This site asks a binder to cover a small patch of aromatic and aliphatic side chains while also accommodating the charged groups and exposed loop backbone around it. The target is a predicted transcriptional regulator from Actinomycetes, and the binder is a helical, 74-residue minibinder.

Target sequence: MAGQRRRASGELELDVLRVLWSNDVALTAKEIQEVFAEPVPAYTTILTTLERLRAKGDVVRAGEGSRGFRFTAAHSESEHTSRVMLSQLATSTDRSAALLKFAGNLDARDVDLLRDALTPRRARRRSD

Starting binder: SSNMTIPELEAREDALEARLIRLLEGKVSAKKALENEGIGSEQEIENYKRELAITEKAYAKTARDLKAARRAAQ

Backbone model:
Amino acid sequence: MAGQRRRASGELELDVLRVLWSNDVALTAKEIQEVFAEPVPAYTTILTTLERLRAKGDVVRAGEGSRGFRFTAAHSESEHTSRVMLSQLATSTDRSAALLKFAGNLDARDVDLLRDALTPRRARRRSD
Amino acid sequence: SSNMTIPELEAREDALEARLIRLLEGKVSAKKALENEGIGSEQEIENYKRELAITEKAYAKTARDLKAARRAAQ
């Protein structure tokens, strides 16, 4: 896949989010662009991608336009993955088939993780 | 114009970036309103696309001019 085509829109969105998740500070669009390896996306493409992510609620923009606009990811990577999975399920015309296919394709470790997460916990509900 | 100082080019670049961001916000908002509520028009979205294209060209020229000015000052 690498080197066969330029990035698709969704591919670039995820790459921008990965840059933001890898950094503990808000970044400018220029700083985000500088992290990319070749081929480096055009600056205005980074801006377009950031606005699409902001509109979806995946990125937070702060500051003003005097080289002060900065961006952070709105959700952790795990939270983002959960949101995407639920969104894809919500758009399925046959949710039952999608869930059964998903469950049937999990590897053993993921089956165990899911089973544990869905099993009522006997661990005390010490009022967390 | 073609002989702007580095501070003038930097200020212009910042202004064009802010305008790009405002236009992108407007386009996304207009698309959402039309798609989700049937409010607005395709012409409004096309107007945003036209303004974005003009502003992108101006930004790219300003960025080239700034790079050239900085190189000449080294």

All structures and binding effects here are computed, so they would still need checking at the bench. Target residues are labelled as such, and all others are the binder's.

### Round 1: E17→R + L24→A

On helix 1, E17 hydrogen-bonds to target Y43, and L24 rests against target L47, T48 and E51. Relative to the starting design, the pair is predicted to disfavor complex formation. No reliable pose emerges, and either the charge reversal or the lost hydrophobic bulk could be responsible.

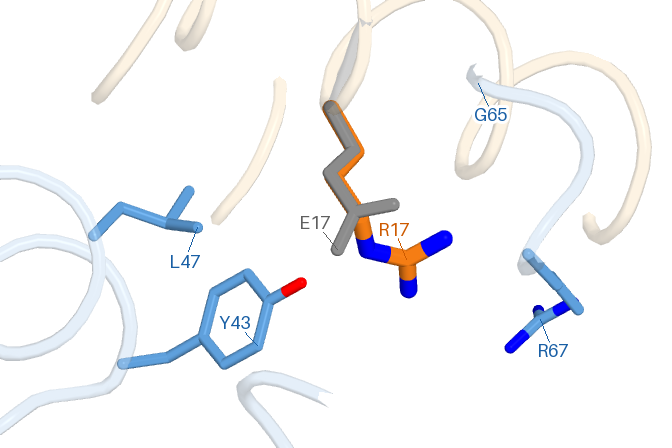
E17→R overlaid on the earlier pose near target Y43 and L47, with the old side chain gray, the new one orange and target residues blue. Only one of the repeated predictions is pictured each time, with dashes for its possible hydrogen bonds; a bond that most other predictions lack is treated as absent in the text.

### Round 2: E13→I + K32→R

Also on helix 1, E13 has no steady partner and K32 grazes target A55. Together these changes weaken predicted binding. The variant cannot be placed confidently, and such sparse original contacts don't explain why.

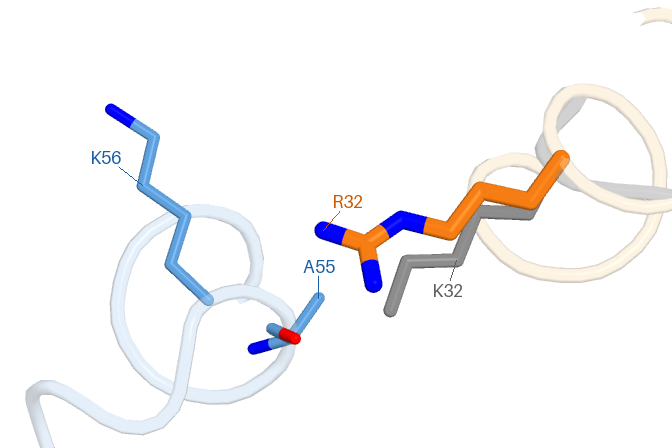
K32→R overlaid on the earlier pose near target A55 and K56.

### Round 3: L24→V + E25→K

L24 covers the patch around target L47, while E25 pairs with target R61 beside the like-charged target E51. On a quick pass, the combination looks binding-neutral in the model and is not kept. Valine retains leucine's partners. K25 lies against target E51 but near target R54 and R61, probably trading one repulsion for another.

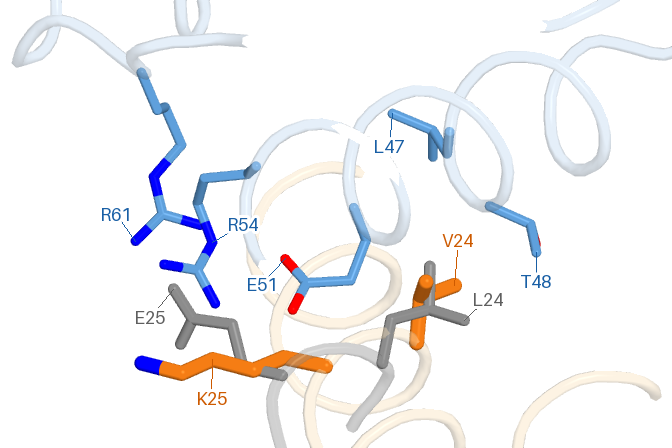
L24→V + E25→K with target L47, T48, E51, R54 and R61.

### Round 4: D14→N + L66→M

D14 touches target S66 and R67, while L66, on helix 2, has no stable contact. Here's what the pair does: it raises predicted affinity and becomes the running best. N14 hydrogen-bonds to the backbone of target S66, E17 gains contact with target L47, and M66 stays unengaged. A neutral side chain may suit position 14 better, though neither change is tested alone.

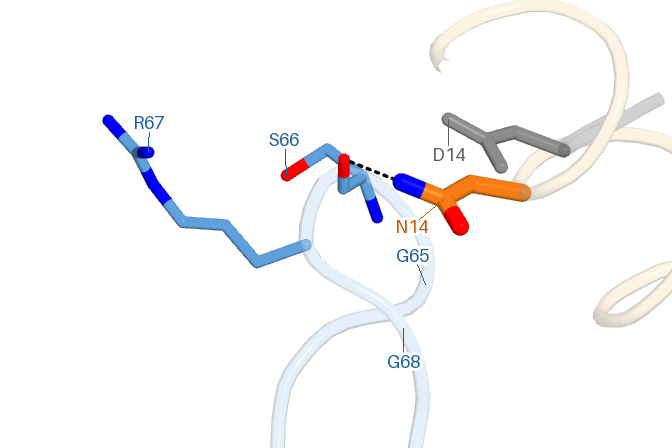
D14→N with target G65, S66, R67 and G68.

### Round 5: L24→H + S29→G

L24 sits against target L47, whereas S29 has no lasting partner. With these changes, predicted binding suffers badly, and no dependable pose is found. Histidine may fit the hydrophobic contact poorly, and glycine may loosen helix 1.

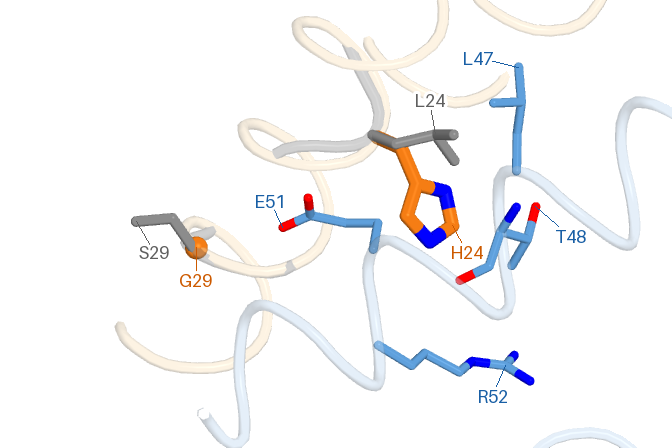
L24→H + S29→G overlaid on the earlier pose near target L47, T48, E51 and R52.

### Round 6: L24→Y

The same leucine beside target L47 now changes alone. Per the model, this probably lowers affinity a great deal. Tyrosine touches target L47 and T48, but E17 loses its contact with target L47 and a hydrogen bond to the backbone of target F69. The ring seems too bulky to fit without disturbing nearby contacts.

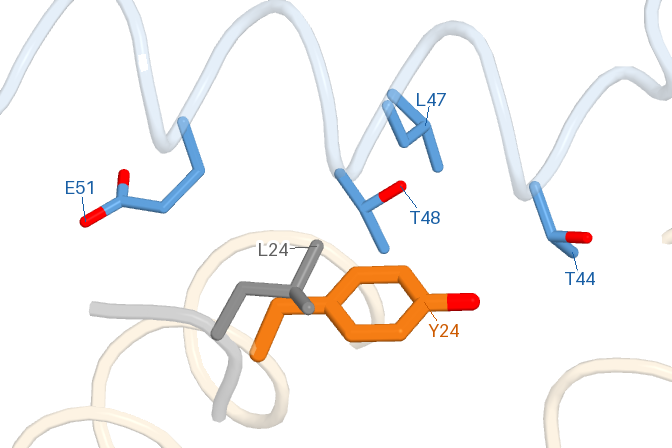
L24→Y with target T44, L47, T48 and E51.

### Round 7: E13→A

In the running best, E13 forms a salt bridge with target K30. Relative to that design, alanine seems to leave modelled complex formation unaffected, so E13 stays. The bridge disappears, suggesting that it contributes little.

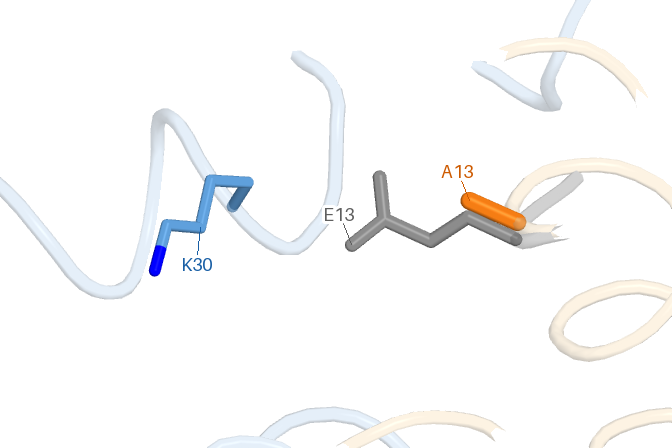
E13→A with target K30.

### Round 8: E13→R + E17→K

E13 pairs with target K30, while E17 touches target L47 and hydrogen-bonds to target Y43 and the backbone of target F69. Reversing both charges sharply weakens predicted binding. There is no trustworthy pose, but repulsion from target K30 and the loss of E17's hydrogen-bond acceptors are plausible causes.

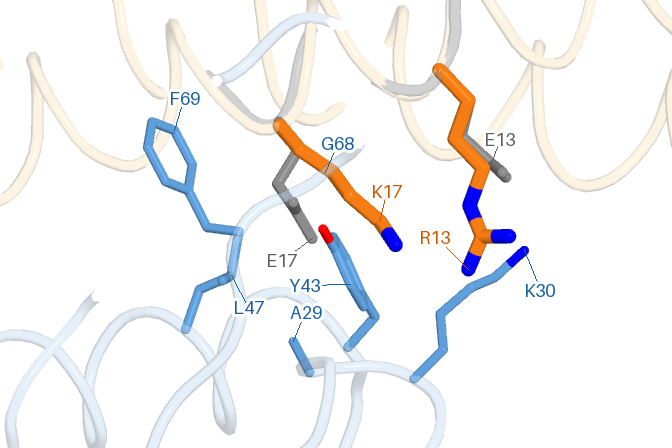
E13→R + E17→K overlaid on the earlier pose near target K30, Y43, L47 and F69.

### Round 9: V28→E

V28, late in helix 1, only brushes target E51 and A55. The quick read is that glutamate helps predicted binding, and it is carried forward. E28 makes no steady target contact here, so the contacts don't explain the gain.

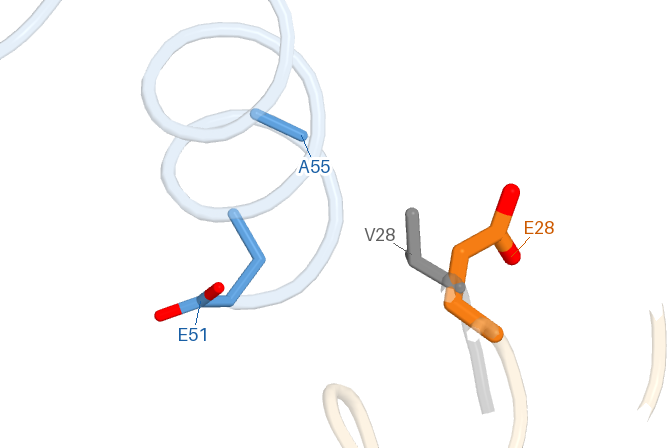
V28→E with target E51 and A55.

### Round 10: L24→I + Y59→E

L24 currently touches target L47 and E51, and Y59, on helix 2, leans on target Y43. Together the changes raise predicted affinity substantially, giving a new running best.

I24 keeps leucine's partners and adds target T48. E59 still touches target Y43 and forms a salt bridge with target K30. Elsewhere, L20 gains target Y43 and T44, and E28 reaches target R52, although E17 loses its bond to target F69 and E25 a bridge to target R54. Both a snugger aliphatic fit and the new charge pair could contribute.

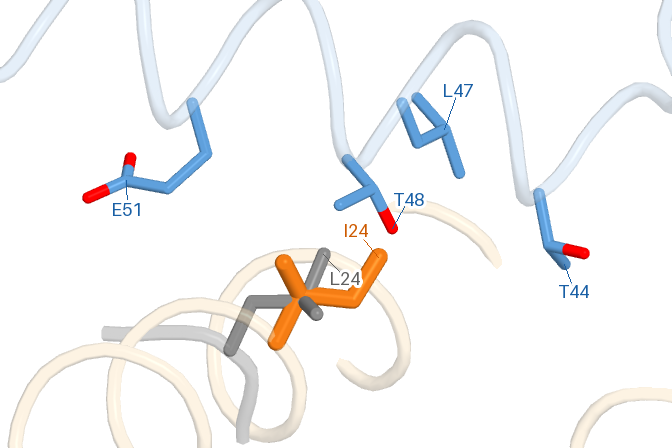
L24→I with target T44, L47, T48 and E51.

### Round 11: N14→E + E25→R

N14 bonds to the backbone of target S66, and E25 pairs with target R61. Here computed binding suffers. E14 touches target R67 but makes no backbone bond, and I21 loses target R61. R25 bridges to target E51 yet sits near target R54 and R61, so repulsion and lost contacts may outweigh the new pairing.

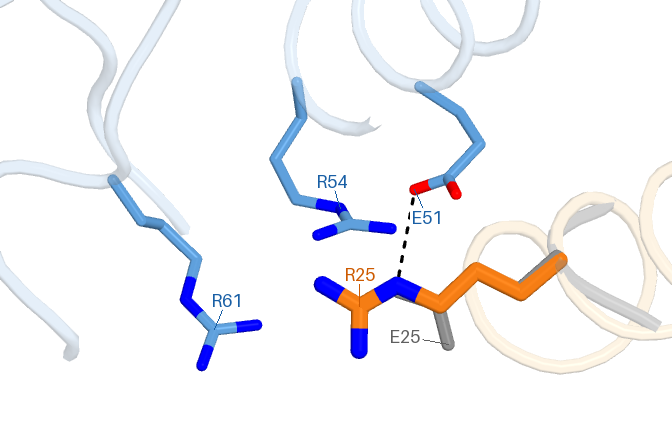
E25→R with target E51, R54 and R61.

### Round 12: E17→D

E17 hydrogen-bonds to target Y43 and lies against both that ring and target L47. According to the model, shortening it probably lowers affinity steeply. Aspartate keeps the hydrogen bond but misses target L47, and N14 loses target G68. Since the charge is unchanged, reach appears to matter.

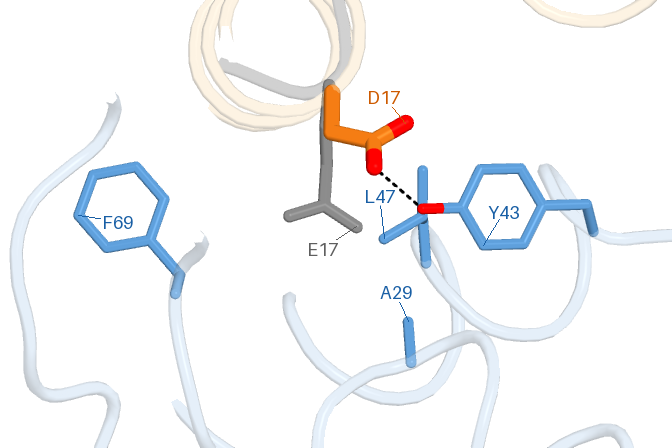
E17→D with target A29, Y43, L47 and F69.

### Round 13: E28→R + K31→R

E28 forms a salt bridge with target R52, which is also near the like-charged K31. Relative to the running best, predicted complex formation is about the same, and neither change is kept. R28 pairs with target E51 near target R54, R31 has no steady partner, and E25 switches from target R61 to target R54. The rearranged charges may roughly balance.

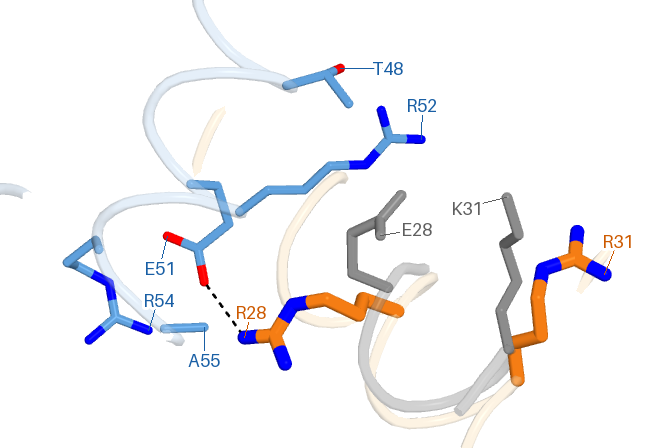
E28→R + K31→R with target E51, R52 and R54.

### Round 14: E28→M

This time E28, the partner of target R52, changes alone. Methionine leaves predicted binding as is and is not adopted. It lies against target E51 and R52, while E25 gains a bridge to target R54 and K31 is no longer near target R52. These shifts may offset the lost charge pair.

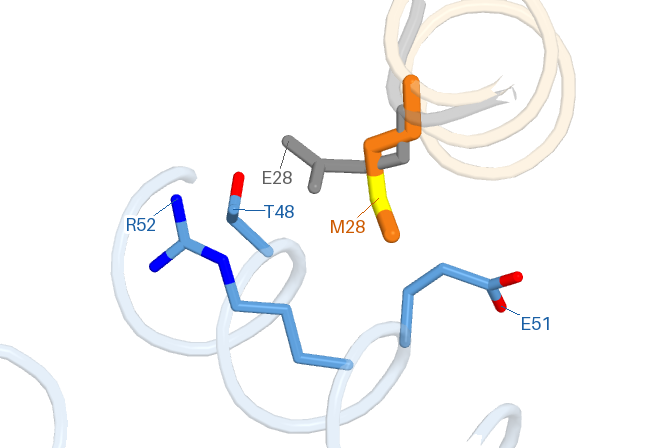
E28→M with target T48, E51 and R52.

### Round 15: K31→F

K31 holds its positive charge near target R52. At a glance, phenylalanine seems binding-neutral in the model, so lysine stays. F31 finds no stable contact, and E25 again gains target R54. The original repulsion probably costs little.

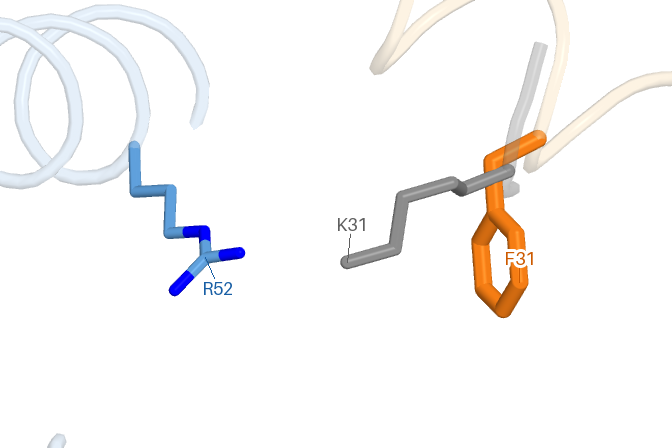
K31→F with target R52.

### Round 16: E28→V + E59→Y

E28 and E59 pair with target R52 and K30, respectively. Restoring both starting residues lowers predicted affinity greatly. Both bridges vanish, though Y59 still touches target Y43. Because position 28 tolerates losing its charge in round 14, E59 is the likelier source of the difference.

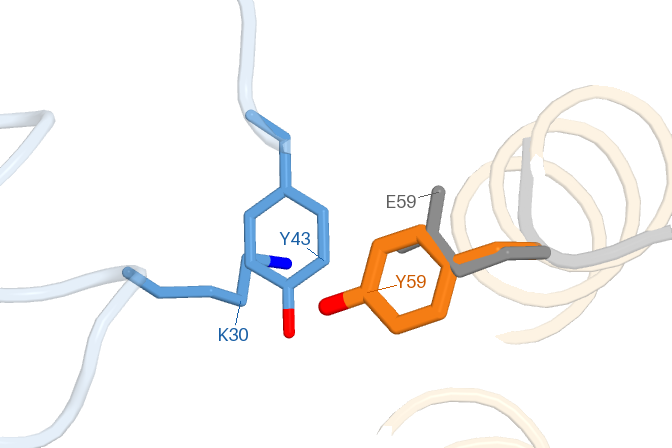
E59→Y with target K30 and Y43.

### Round 17: N14→L + I21→P

N14 contacts target S66 and G68, and I21 nestles among target L47, R61 and F69. Predicted binding suffers severely, with no convincing pose. Proline probably disrupts helix 1 at a central hydrophobic contact, although leucine's share can't be separated.

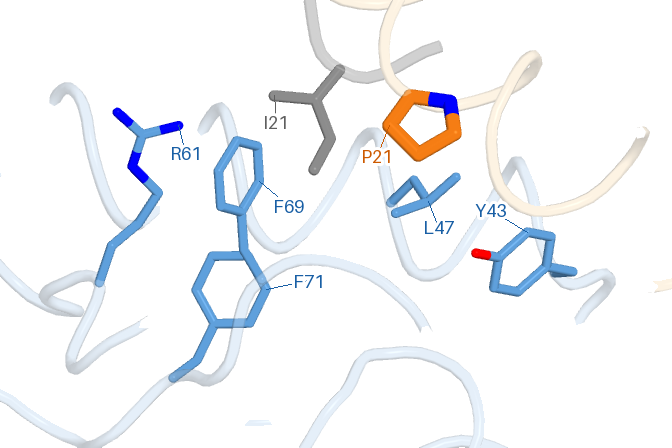
I21→P overlaid on the earlier pose near target L47, R61 and F69.

### Round 18: E17→I

E17 offers target Y43 a hydrogen-bond acceptor while touching target L47. Per the model, isoleucine probably cuts affinity sharply. It meets target Y43 without a hydrogen bond and misses target L47, while E13 loses target K30 and L20 loses target T44. Hydrophobic bulk apparently cannot replace glutamate's length and polar tip.

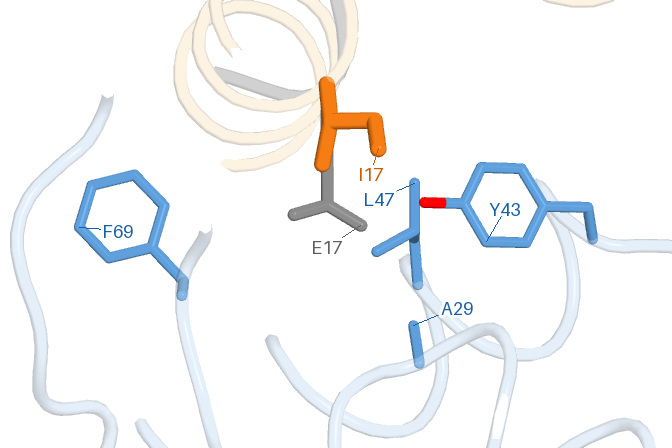
E17→I with target A29, Y43, L47 and F69.

### Round 19: N14→I + E28→M

N14 bonds to the backbone of target S66, and E28 pairs with target R52. Relative to the running best, modelled complex formation seems unaffected, so neither change is kept. I14 lies along target S66, R67 and G68, and M28 against target E51 and R52. Packing may substitute for the polar contacts at both positions.

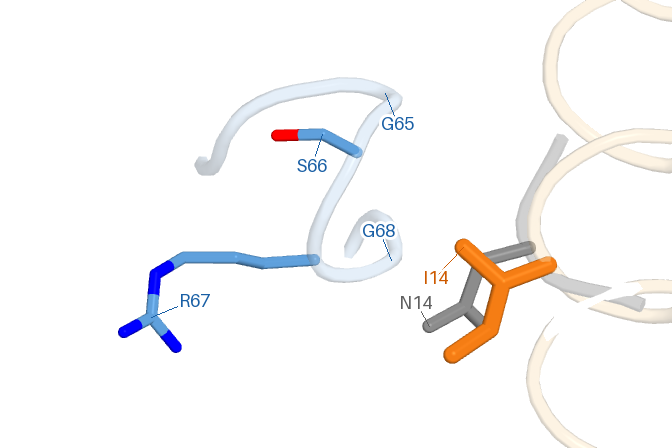
N14→I with target G65, S66, R67 and G68.

### The overall best

The round 10 design finishes on top, carrying D14→N + L24→I + V28→E + Y59→E + L66→M. It is predicted to bind far better than the start, with a confidently modelled interface.

Final binder: SSNMTIPELEARENALEARLIRLIEGKESAKKALENEGIGSEQEIENYKRELAITEKAEAKTARDMKAARRAAQ

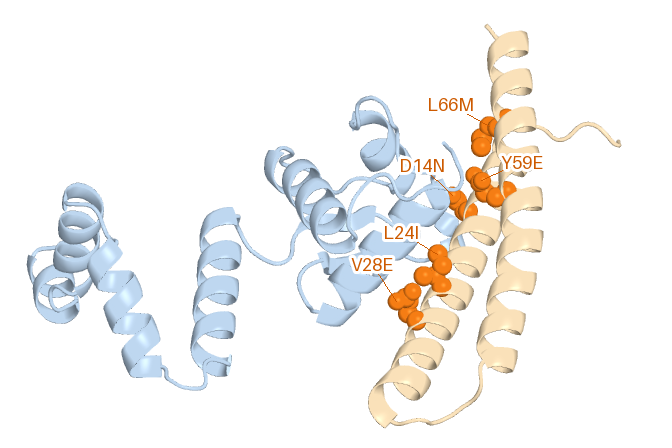
The final complex, with the target pale blue, the binder pale orange and side chains that differ from the start as orange spheres.

### What this target wants

The predictions favor an aliphatic cluster of L20, I21 and I24 around target L47, flanked by well-placed acids. The clearest requirement is glutamate at 17, long enough to touch target L47 while hydrogen-bonding to target Y43. On helix 2, E56 bonds to target T44, and glutamate at 59 appears preferred for pairing with target K30, though that evidence comes from paired changes.

An uncharged residue seems to suit position 14 beside target S66. E25 faces mixed charges, and neither variant reversing it improves the prediction. Positions 13, 28 and 31 tolerate some substitution, so a visible salt bridge or repulsion need not matter much.

The models argue against shortening E17 or making it hydrophobic, and against a bulky ring at 24. Less directly, they also disfavor positive charge at 17, alanine at 24 and proline in the middle of helix 1.